The starting design is a nanobody that meets its target, a contact-dependent growth inhibition system immunity protein from Actinomycetes, with all three CDR loops. Structures and outcomes here are computer predictions of binding, and none has been measured.

Target sequence: MTTVDPTRSLEDLEGHHWGEAPDGATRLVATAHGLRRKPIGELTVEDLRLLISQRVGLFHLVPIALDVLQNDPMAEGDMYEGDLLRAVLRSGPDFWAANTDLLQRLHTVIDAIADPPKWLTTDLLPALESP

Starting nanobody: QVQLQESGGGLVQAGGSLRLSCTASGRTYLIEIIGWFRQAPGKDREFVAAIAWYGSRTDNAGSVKGRFTISRDNAKNTVYLQMNSLKPEDTAVYYCAASELDPYLVEEEVDYWGQGTQVTVSS

Numbering runs sequentially along each chain, and residues belong to the nanobody unless marked as the target's. In CDR1, the backbones of Y29 and I31 hydrogen-bond to target R86, while E32 forms salt bridges with target R49 and R86. In CDR2, Y54 lies against target Y80, R86 and W119, and R57 against target M79. CDR3 stretches from target R90 and Q54 across to target T26, R27 and L28.

The first step, Y54F+D102Y, ranks worse than the start. Y54 loses its hydroxyl, and a large ring replaces the small aspartate beside target L28. The variant has no reliable predicted pose, so its contacts cannot show which change matters.

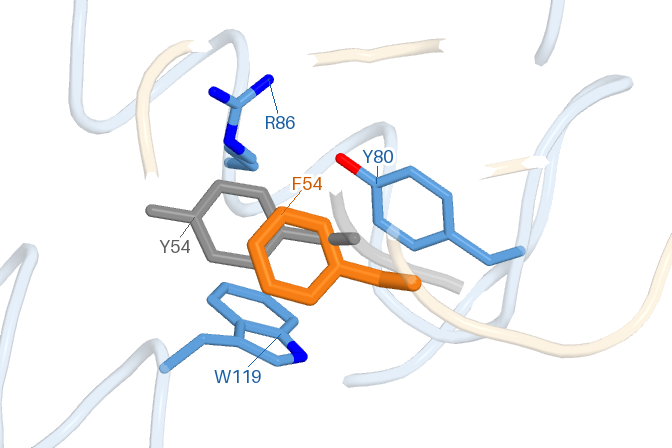
Y54F beside target Y80, R86 and W119, with the old side chain gray, the new one orange and the target's residues blue. Dashes in these pictures mark polar contacts in a single prediction; some don't hold up in repeat predictions, and the text doesn't count them.

With Y29H+R57S+E109Q, computed binding falls sharply. Y29 rested on target A127, R57 on target M79, and E109 hydrogen-bonded to target T26. Smaller side chains at 29 and 57 may cover less surface, but no dependable pose emerges to check this.

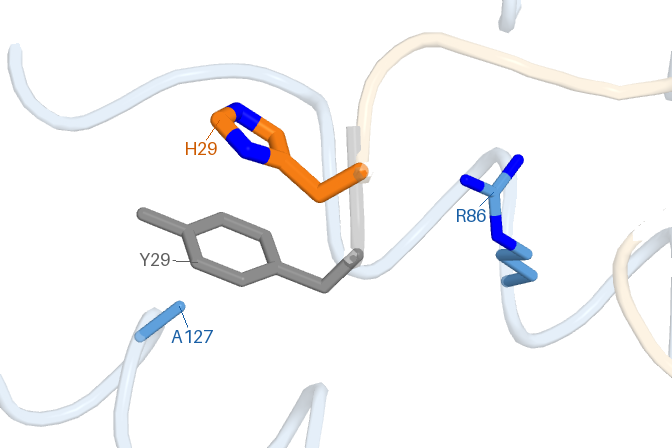
Y29H with target R86 and A127.

Y29W+R57D+E109A also ranks worse. The ring at 29 grows, the charge at 57 reverses, and alanine cannot make the side-chain hydrogen bond to target T26. The placement is again uncertain, and the start remains the working design.

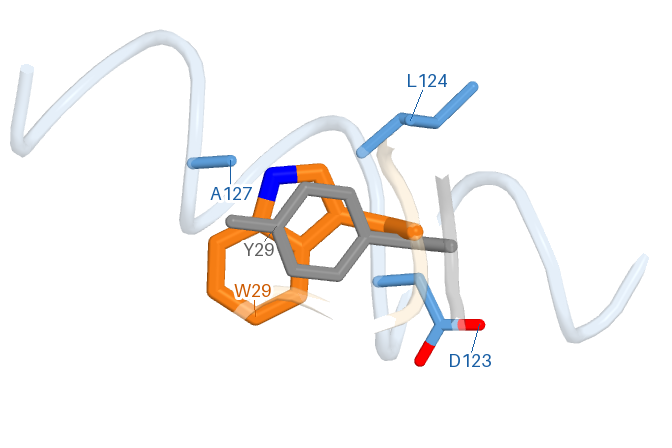
Y29W near target D123, L124 and A127.

Next comes Y54I+E100I+E109K, which ranks far worse. It removes an aromatic ring and makes CDR3 more positive, plausibly a poor match for a site rich in arginines. Without a trustworthy pose, that is only an inference.

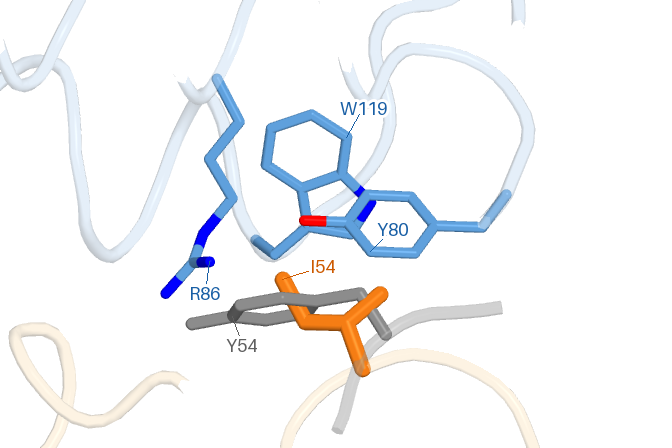
Y54I with target Y80, R86 and W119.

Computed binding goes down for I31V+Y54S+L101F. I31 and L101 bonded to target R86 and Q54 through their backbones, which another side chain could in principle preserve. Serine, however, offers little of the surface that Y54 laid against the target. No clear pose separates these effects.

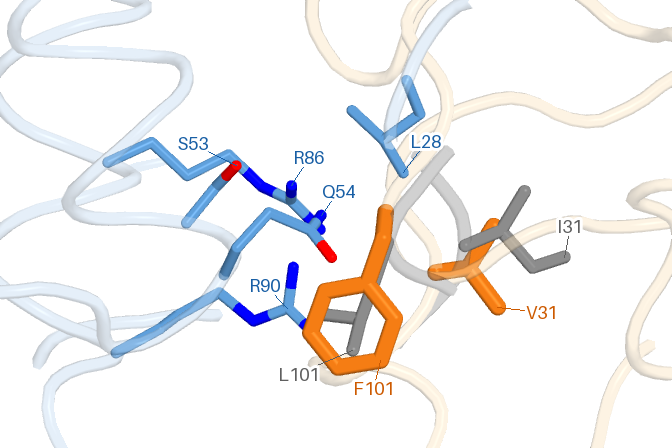
L101F and I31V among target L28, S53, Q54, R86 and R90.

L30Q+I31V+Y54T likewise ranks below the start, and its position on the target is unresolved. L30 only grazed target R86 and R90, so the shortened I31 and the missing ring at 54 are at least as likely to be responsible.

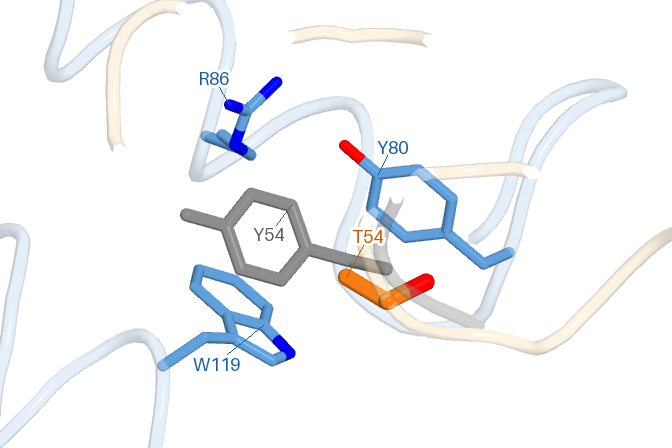
Y54T next to target Y80, R86 and W119.

Y29F+V106E ranks far better and becomes the working design. F29 keeps both the backbone bond to target R86 and the contact with target A127. The visible gain is at 106: valine merely leaned on target T26, whereas glutamate lies against target T26 and R27 and hydrogen-bonds to the backbone of target R27 and L28. A carboxylate is a good acceptor for exposed backbone NH groups, and E108 now reaches target T26 too. This suggests that E106 drives the gain, although the mutations are not tested apart.

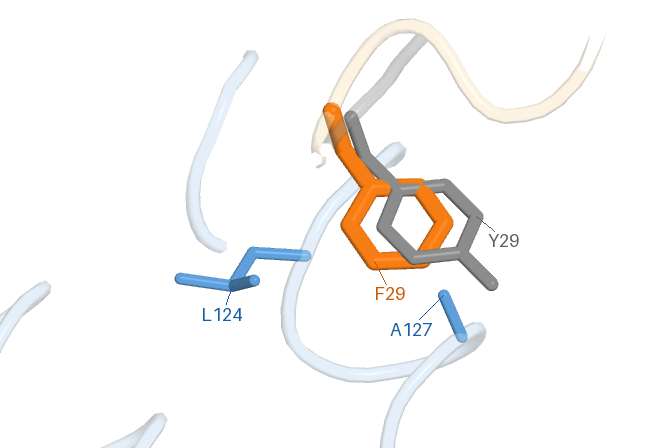
Y29F beside target L124 and A127.

Against this new baseline, R57K+E109D ranks worse. K57 stays on target M79 and adds a hydrogen bond to the backbone of target D78, and F29 picks up target D123. In this variant, though, D109 hardly reaches target T26 and L28, and its hydrogen bond to the threonine is gone, a loss that may outweigh the gains.

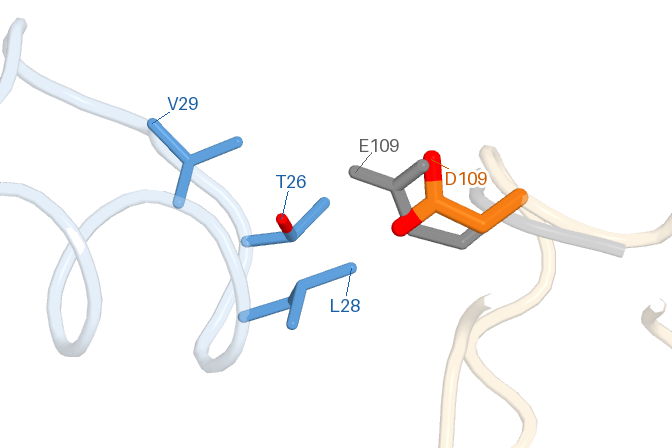
E109D near target T26, L28 and V29.

L30S+R57L+P103L brings a large drop in computed binding. Position 30 gives up the backbone bond to target R86 that it makes in the working design, L57 only brushes target M79, and F29 slides from target A127 to D123. L103 still touches target M79, but losing proline's rigid ring may loosen CDR3.

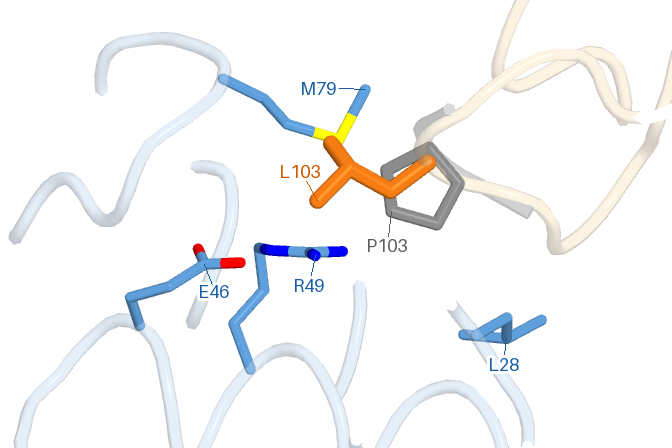
P103L among target L28, E46, R49 and M79.

F29Y+Y104M+E106R ranks far worse. Tyrosine at 29 was compatible with the starting pose, so suspicion falls on the other changes. Y104 no longer offers a ring to target R27 and L28, and arginine at 106 cannot accept backbone hydrogen bonds and may be repelled by target R27. The model finds no convincing pose to confirm this.

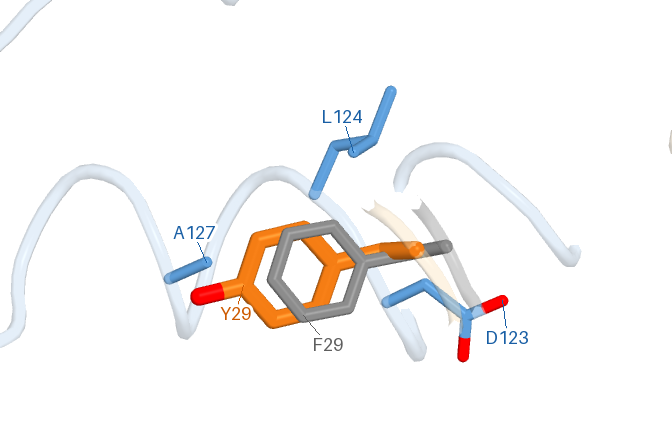
F29Y with target D123, L124 and A127.

Computed binding also goes down steeply with Y54I+L105D+E106L. I54 keeps the tyrosine's neighbors and D105 gains a salt bridge with target R27, but L106 has no lasting contact. The pose shifts: E32 trades target R49 for R90 and leaves target M79, Y104 bonds to target E46, and E109 loses its bond to target T26. An acid one position along apparently does not make up for what is lost.

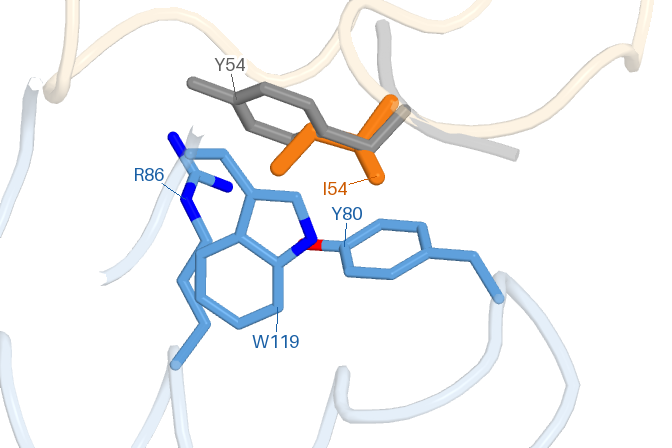
Y54I against target Y80, R86 and W119.

S56D+D102G+E109D ranks better and takes over as the working design. D56 makes no steady contact. Glycine at 102 gives up the aspartate's contact with target L28 and forms a backbone hydrogen bond to target R49, perhaps because it lets the loop settle differently. L101 now lies on target L28 and S53, and E32 on target Y80, while L101's bond to target Q54 and the contacts of R57 and P103 with target M79 fade. Here D109 keeps the bond to target T26 that it lost alongside R57K, so the effect of this shorter acid seems to depend on its surroundings.

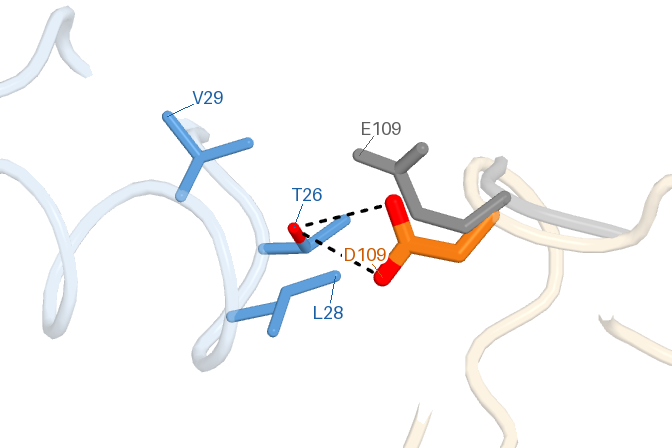
E109D beside target T26, L28 and V29.

L30I+E32R+L101V ranks far worse and yields no reliable pose. E32 was paired with target R49 and R86 and hydrogen-bonded to target Y80, so an arginine there would face like charges. That is the likeliest cause, though valine may also fall short of target L28 and S53.

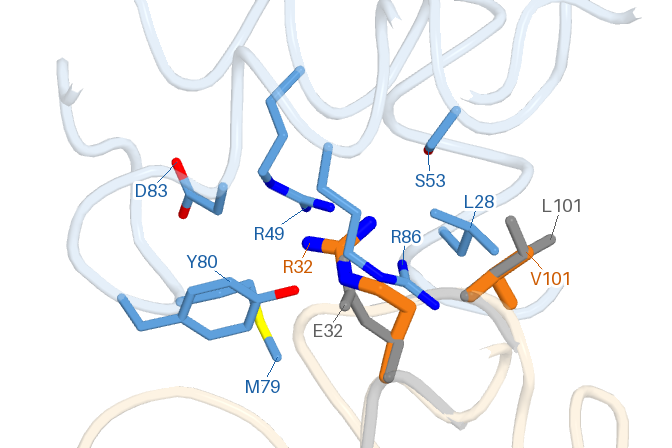
E32R and L101V, laid onto the earlier design's pose, with target L28, R49, S53, M79, Y80 and R86.

For F29L+Y54F+P103R, computed binding goes down a long way. R103 forms salt bridges with target E46 and D78, but also sits close to the positive target R49. E32 comes away from target M79 and Y80, L30 switches its backbone bond from target R86 to R90, and L29 moves from target A127 to D123 and L124. F54 keeps the tyrosine's packing. The new salt bridges seem not to repay the disturbance around them.

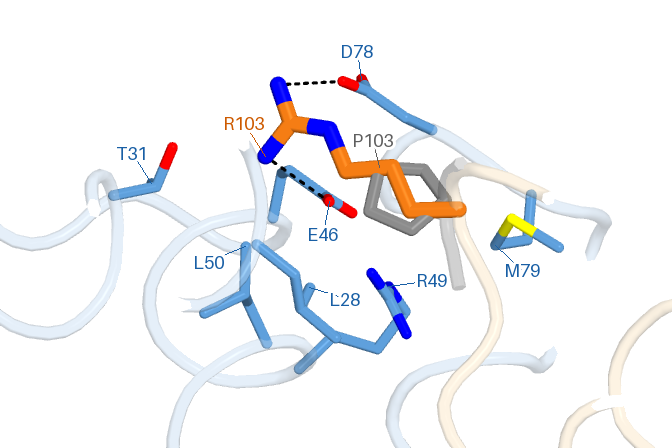
P103R among target E46, R49, D78 and M79.

I33M+A52V+S99A ranks better and is carried forward. I33 and A52 were only just within reach of the target; the longer M33 now rests on target M79, and the bulkier V52 on target M79 and Y80. P103 returns to target M79 as well, while A99 makes no steady contact. Better filling around this hydrophobic patch probably outweighs the loss of L30's bond to target R86 and E32's salt bridge with target R49.

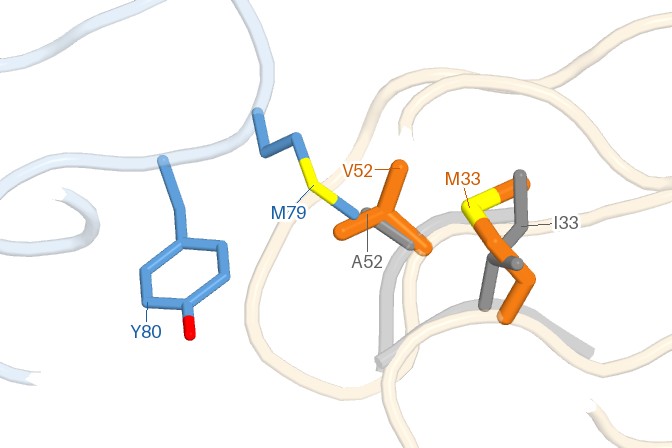
A52V and I33M with target M79 and Y80.

L30R+G55R+L101G ranks worse. R55 gains a salt bridge with target E76 and touches target Y80, and E100 pairs with target R90. However, R30 brings a like charge up to that same arginine, and G101 gives up the leucine's packing on target L28, S53 and Q54. Either could explain the decline.

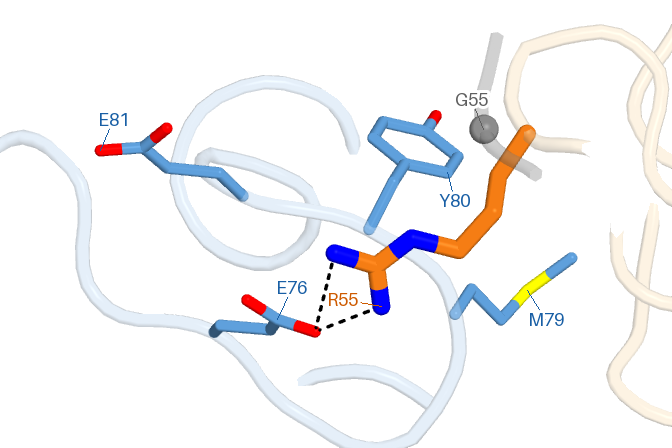
G55R near target E76, M79, Y80 and E81.

The best design is therefore Y29F+I33M+A52V+S56D+S99A+D102G+V106E+E109D, which ranks far better than the start and has a confidently predicted interface.

Its sequence: QVQLQESGGGLVQAGGSLRLSCTASGRTFLIEMIGWFRQAPGKDREFVAAIVWYGDRTDNAGSVKGRFTISRDNAKNTVYLQMNSLKPEDTAVYYCAAAELGPYLEEEDVDYWGQGTQVTVSS

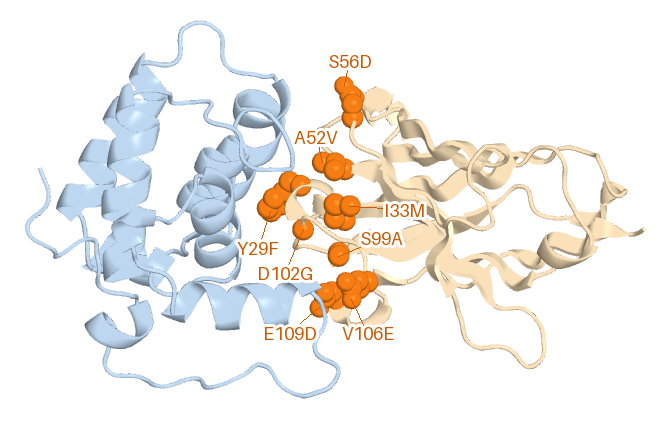
The final complex, with the target pale blue, the nanobody pale orange and the side chains that differ from the start as orange spheres.

The predictions favor acidic side chains facing this target's arginines and its T26–L28 stretch. E32 pairs with target R86 and bonds to target Y80. E106 bonds to the backbone of target R27 and, in the best design, pairs with its side chain, while an acid at 109 bonds to target T26.

They also favor close hydrophobic packing: M33, V52 and P103 around target M79, tyrosine at 54 against target Y80 and W119, F29 on target A127, L101 across target L28, S53 and Q54, and Y104 on target R27. Glycine at 102 appears to suit a backbone bond to target R49.

The changes to avoid, judging by the predictions, are positive charges at 30, 32, 103, 106 or 109, a smaller side chain at 101, and replacement of Y54 or P103. Each was tried only alongside other mutations, so these are tendencies, and a new salt bridge is no guarantee of better computed binding when existing contacts are lost with it.